Interviewer: How does a nanobody grip a mostly helical surface where greasy side chains lie among charged and polar ones? That is the problem posed by this HPt domain-containing protein from Alphaproteobacteria.

The target is: MKVRLSLNQRYGVYLENDPMPHHPSPIDHTHLDNFTGGDKALQDEVIDIFIKNAPNYFAALETSSPQDWRTALHRLKGAARSIGAKPLALLAQTAEKAEPKDYEAHRCALRQEIARLKSTIAR

The starting nanobody is: QVQLVESGGGLVQVGGSLRLSCVVSGSDGPLLIMGWYRQAPGKRREMVADINIFGFTDYAGSVKGRFTISRDNAKKTSYLQMNNVKPEDTGVYYCRLRQGRDYWGQGTQVTVSS

Designer: It has to cover the nonpolar surface while leaving polar groups with partners or water. Every structure and binding outcome here is computed rather than measured. Numbering is sequential along each chain, not by an antibody scheme.

Interviewer: Binder I53, in the CDR2 loop, rests against target F35. What's the likely effect of I53E?

Designer: A large predicted loss against the starting design, with no reliable bound arrangement. A carboxylate probably pays heavily for shedding water beside an aromatic ring.

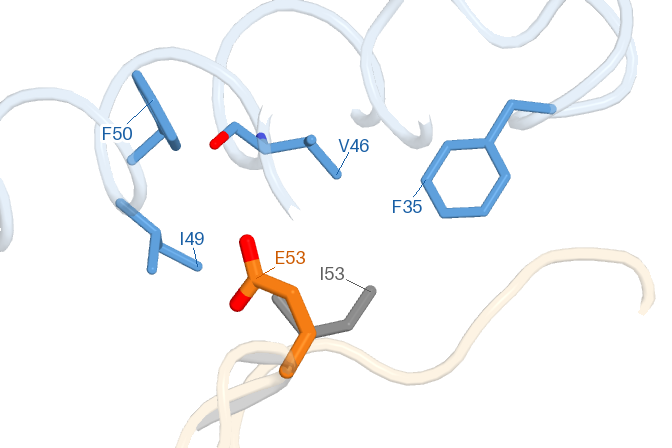
I53E overlaid on the earlier design's pose near target F35, V46, I49 and F50, with the old side chain gray, the new orange and target residues blue. Each close-up shows one of several predicted models, with close polar atoms joined by dashes; the discussion ignores those that don't recur across predictions.

Interviewer: In CDR3, Q99 touches target L42. Could Q99R cost the binder some grip?

Designer: No, the predicted grip tightens, making this the running best. Arginine still touches L42, and neighbouring binder R98 gains a salt bridge to target E45, so the benefit may be indirect.

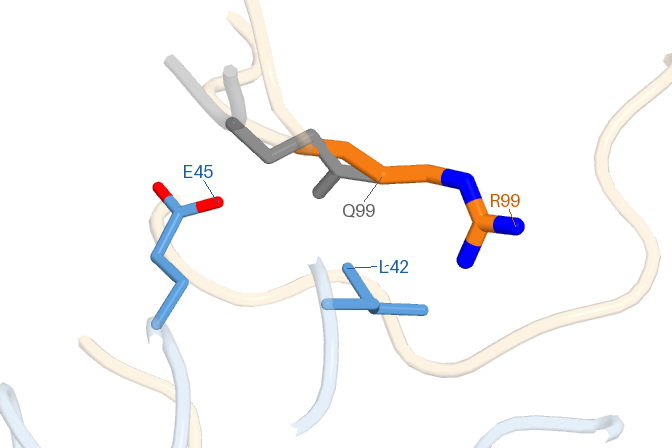
Q99R beside target L42 and E45.

Interviewer: Binder R98 makes that bridge, and the backbone of G55 in CDR2 hydrogen-bonds to target R75. Should I prioritize G55L with R98A?

Designer: No, predicted binding falls. The backbone bond survives, but A98 has no lasting contact. The lost bridge or the loss of glycine's flexibility could be responsible; this variant cannot separate them.

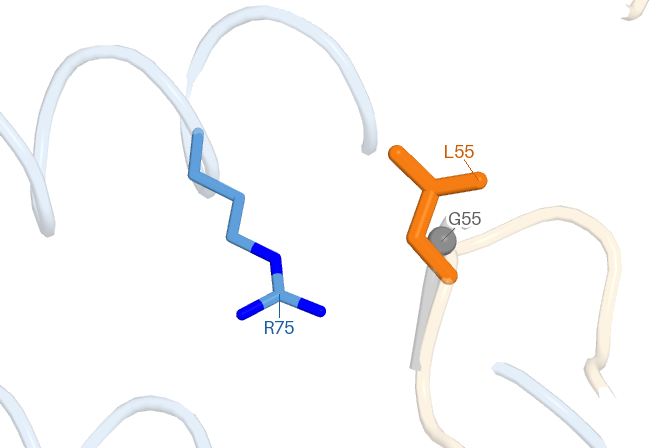
G55L beside target R75.

Interviewer: F54 in CDR2 sits among target V46, I49, F50, A79 and I83. What should I expect from F54P?

Designer: A large loss in predicted binding, and the nanobody cannot be placed with confidence. Proline removes the aromatic ring and constrains the backbone, and either could hurt.

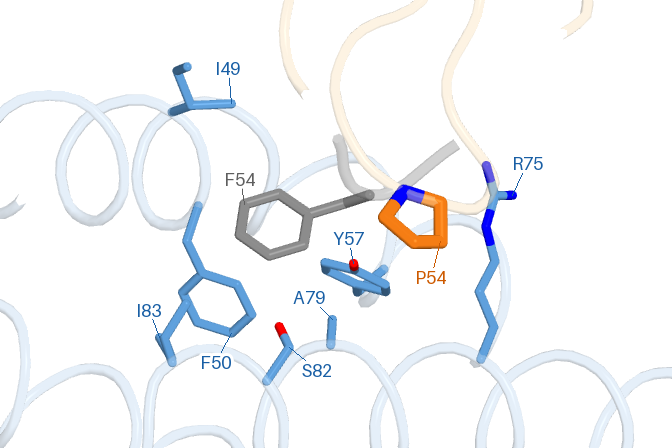
F54P overlaid on the earlier design's pose near target I49, F50, A79 and I83.

Interviewer: Could F54L, which keeps a hydrophobic side chain in that pocket, loosen the grip?

Designer: Yes, the modelled grip loosens greatly. Leucine reaches target I49, F50 and A79 but misses V46 and I83, and binder F56 comes away from target R75. Hydrophobicity alone seems insufficient.

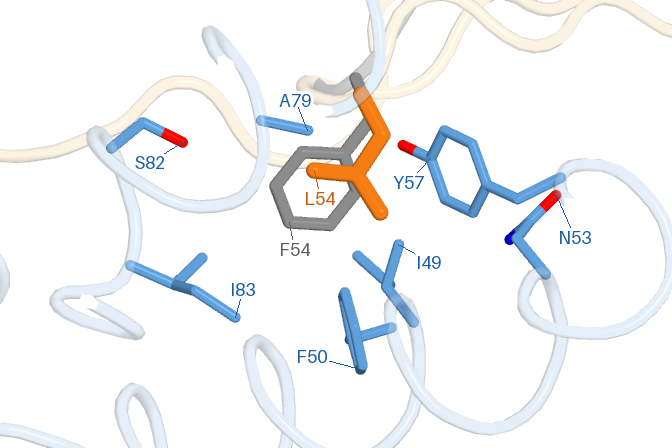
F54L among target I49, F50, A79 and I83.

Interviewer: Is F54Q, with a polar amide in the same pocket, worth prioritizing?

Designer: No, expected binding falls steeply. Glutamine touches target F50 and A79 and hydrogen-bonds to Y57, which apparently cannot repay the lost nonpolar contact.

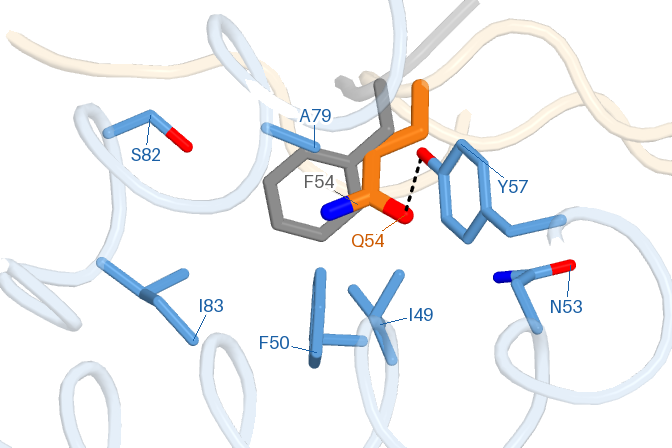
F54Q near target F50, Y57 and A79.

Interviewer: Next to the pocket held by F54, binder F56 lies across target N53, N56, Y57 and R75. What are F54Y and F56M likely to do together?

Designer: Sharply weaken predicted binding. Tyrosine keeps most pocket contacts and hydrogen-bonds to the backbone of target V46, while methionine retains only N53 and N56. The cost could come from burying a hydroxyl, losing the second ring, or both.

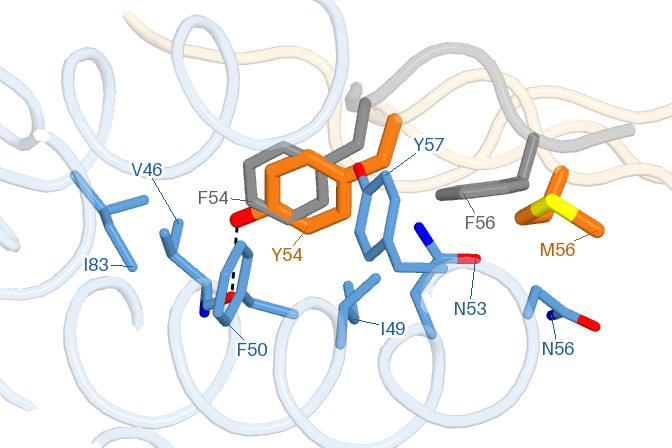
F54Y and F56M near target V46, F50, N53 and N56.

Interviewer: N52 in CDR2 leans on target I49, as F54 does. Could N52L with F54L weaken the hold?

Designer: Yes, the predicted hold is far weaker, with no dependable structure to interpret. F54L already fares badly alone, so this says little about N52L.

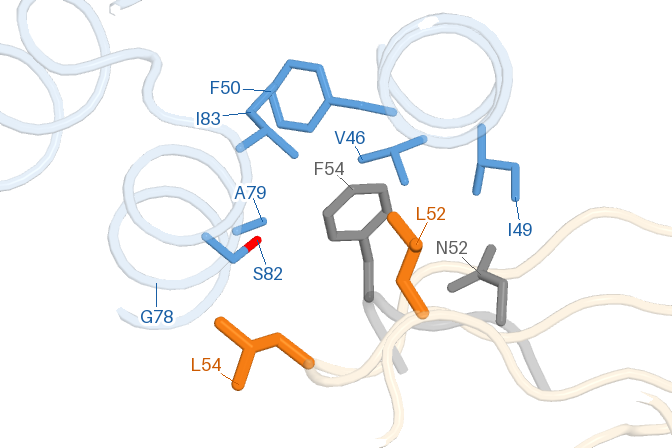
N52L and F54L near target V46, I49, F50 and A79.

Interviewer: Should I favor F54M with F56Y, replacing the rings in the pocket and beside target Y57?

Designer: No, computed binding drops a long way, and the binder's placement is uncertain. Flexible methionine may fill the pocket poorly, but neither change is isolated.

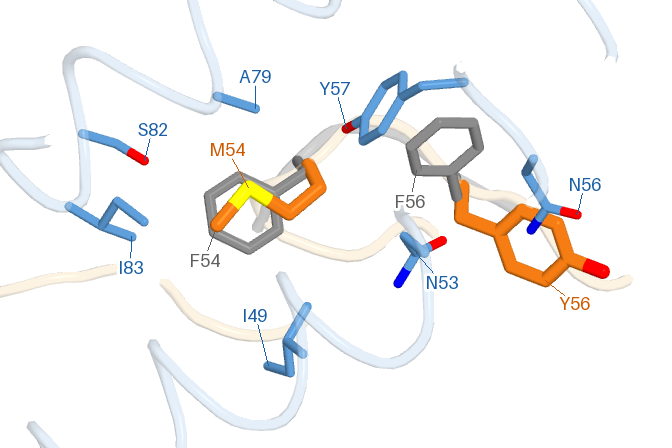
F54M and F56Y near target I49, N56, Y57 and A79.

Interviewer: In CDR1, P30 contacts target F35, T36 and L42. What's the likely effect of P30M?

Designer: A large predicted loss. Methionine keeps F35 and reaches the target's L32, V46 and I83, while binder G55 loses its bond to target R75. Proline may hold a loop shape that suits the wider interface.

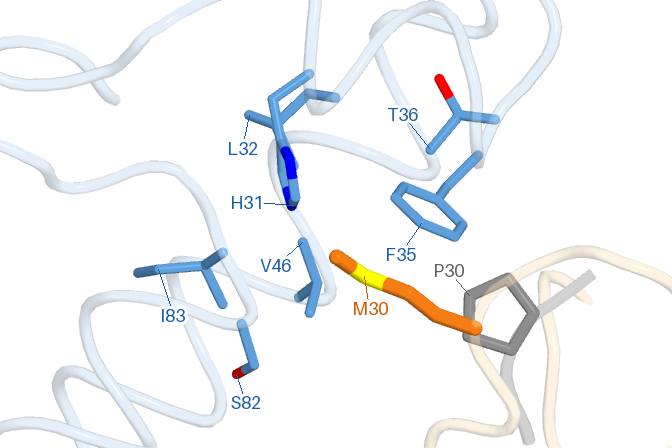
P30M near target L32, F35, V46 and I83.

Interviewer: Its CDR1 neighbour G29 makes no consistent contact. Could G29L cost any grip?

Designer: No, the modelled grip tightens, and G29L joins Q99R in the running best. Leucine settles against target T36 and L42, probably burying more nonpolar surface. The salt bridge from binder R98 disappears, so it seems dispensable here.

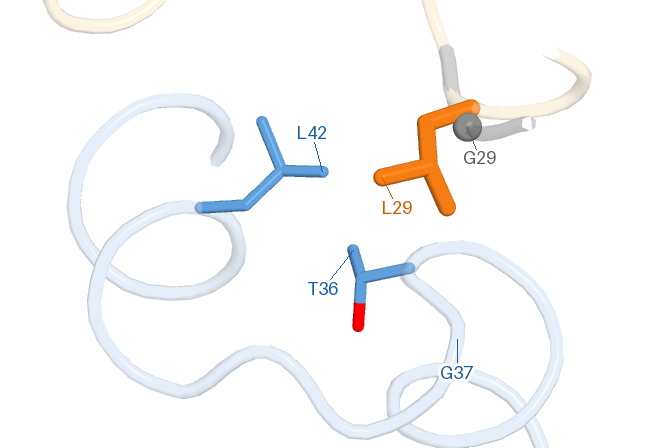
G29L beside target T36, G37 and L42.

Interviewer: D58 in CDR2 has no stable contact, and G100 in CDR3 hydrogen-bonds through its backbone to target E45. Should I prioritize D58N with G100L?

Designer: Yes, predicted binding rises, and both enter the running best. L100 keeps the bond and adds contact with target A41, L42 and E45, while N58 stays unengaged. That points toward leucine, but removing a negative charge near an acidic target surface could also contribute.

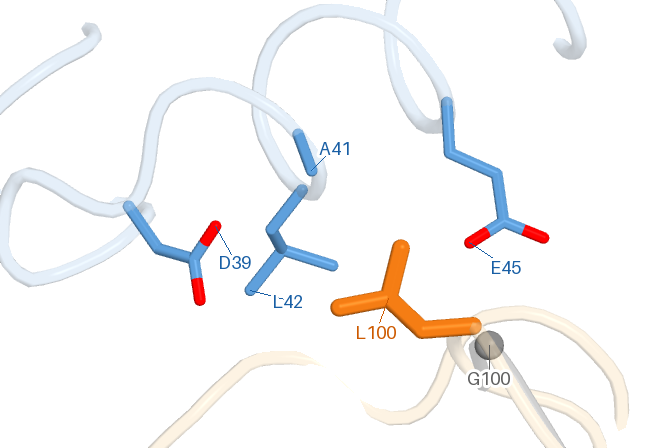
G100L beside target D39, A41, L42 and E45.

Interviewer: Binder F56 still spans target N53, N56, Y57 and R75. What would F56L do?

Designer: Likely weaken binding in the predictions. Leucine reaches only N56, and the hydrogen bonds from binder N52 to target N53 and binder G55 to target R75 vanish. The broad ring may help seat CDR2.

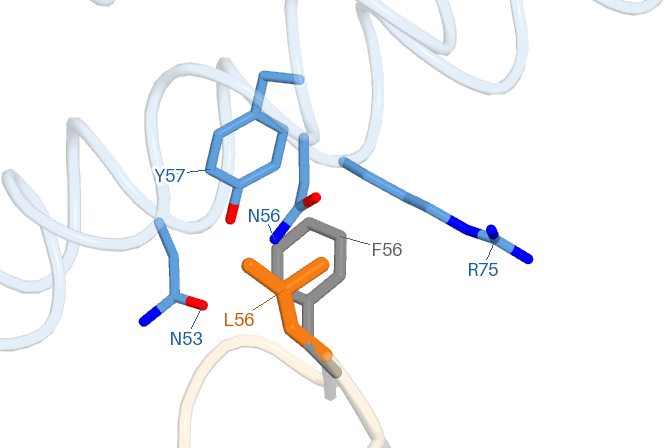
F56L beside target N53, N56, Y57 and R75.

Interviewer: Binder L32, in CDR1, touches target L42, E45, V46 and I49, while L100 covers target A41, L42 and E45. Could L32I with L100F loosen the grip?

Designer: Yes, the predicted grip is much looser. I32 keeps the same partners, but F100 holds only A41 and its backbone bond to E45, and binder N52 loses its hydrogen bond. Either the altered branching or the bulkier ring may disturb the fit.

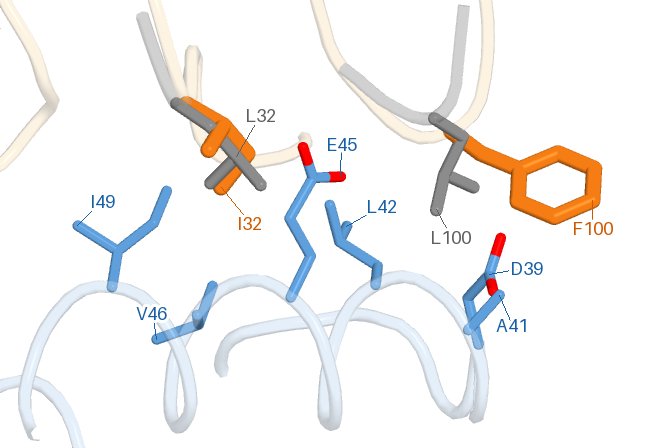
L32I and L100F near target A41, L42, E45 and I49.

Interviewer: Binder L29 rests on target T36 and L42. Does L29F, paired with that same L32I, deserve priority?

Designer: No, expected binding falls sharply. F29 only grazes target L42, I32 loses target I49, and binder N52 and L100 lose their hydrogen bonds. A new salt bridge from binder R99 to target D39 apparently cannot compensate. L32I is common to both pairs, but never appears alone, so its share is uncertain.

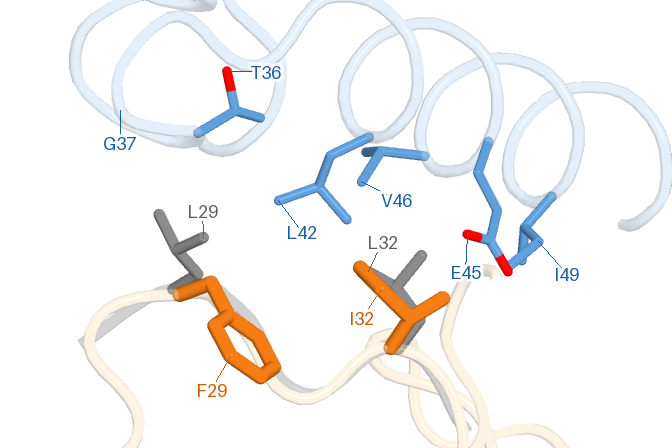
L29F and L32I near target T36, L42, V46 and I49.

Interviewer: What's the likely effect of L29G, taking that leucine off target T36 and L42?

Designer: A predicted loss. Glycine just brushes target F35, and although binder P30 picks up T36 and L42, G55 loses its bond to target R75. The reversal suggests leucine still contributes in this background.

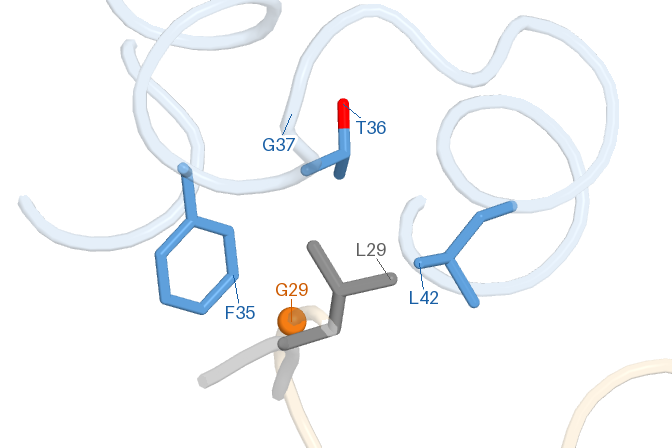
L29G near target F35, T36, G37 and L42.

Interviewer: In the running best, F54 contacts target I49, F50, A79 and I83. Could F54V cost some grip?

Designer: Yes, a great deal in the prediction. Valine touches only A79 and is probably too short for the pocket. Binder P30 gains contact with target T36 and L42 without rescuing it.

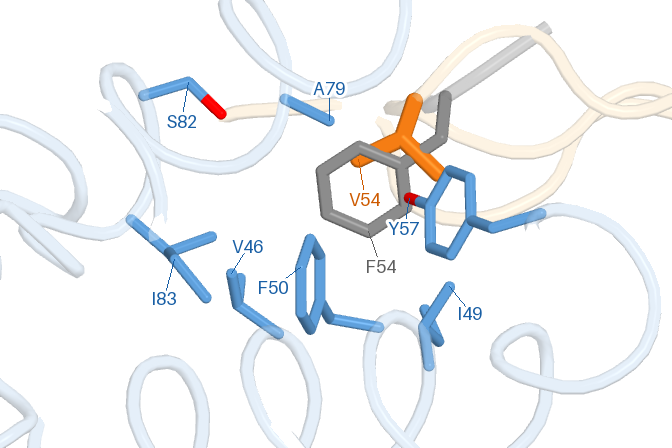
F54V among target I49, F50, A79 and I83.

Interviewer: Should I prioritize L29Y, replacing the leucine against target T36 and L42?

Designer: No, computed binding falls heavily. Tyrosine keeps both partners and adds target G37, while binder L100 no longer presses against target E45. Those contacts don't explain so large a drop, though a rigid ring may fit awkwardly here.

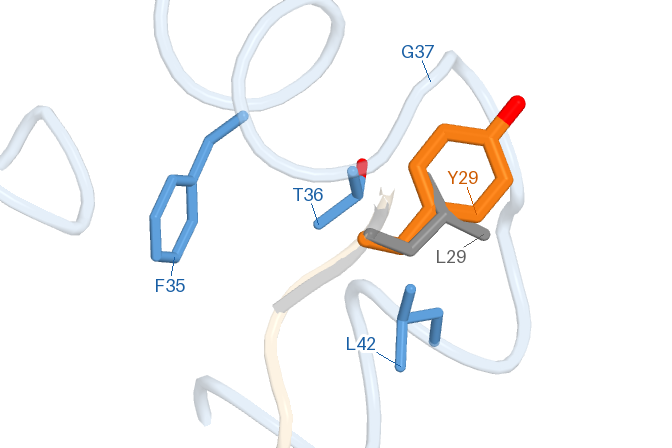
L29Y near target F35, T36, G37 and L42.

Interviewer: Which design comes out best overall?

Designer: The one carrying G29L, D58N, Q99R and G100L. It is predicted to bind far better than the start, with a confidently modelled interface.

Its sequence is: QVQLVESGGGLVQVGGSLRLSCVVSGSDLPLLIMGWYRQAPGKRREMVADINIFGFTNYAGSVKGRFTISRDNAKKTSYLQMNNVKPEDTGVYYCRLRRLRDYWGQGTQVTVSS

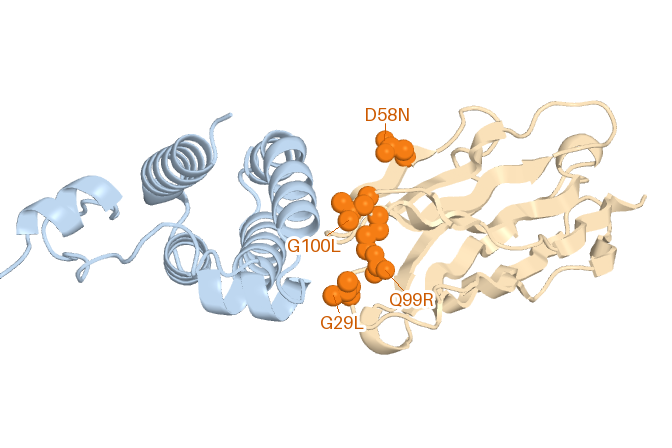
The whole final complex, with the target pale blue, the binder pale orange and side chains that differ from the start as orange spheres.

Interviewer: So what does this target want from a binder?

Designer: The predictions favor phenylalanine at binder position 54, filling the pocket of target I49, F50, A79 and I83, and another at 56, across target N53, N56, Y57 and R75. Against target F35, they favor nonpolar isoleucine at 53 and proline at 30.

Around target L42, they favor leucine at binder 29 and arginine at 99. Leucines at 32 and 100 complete that patch, though their support comes only from paired changes. The best model also keeps hydrogen bonds from binder N52 to target N53, and from the backbones of binder G55 and L100 to target R75 and E45.

The predictions argue against a negative charge at binder 53, smaller or polar replacements at 54, losing the ring at 56, methionine at 30, and glycine or aromatic rings at 29. They favor nonpolar side chains shaped to each spot, and an extra hydrogen bond or salt bridge does not appear to make up for a poor fit.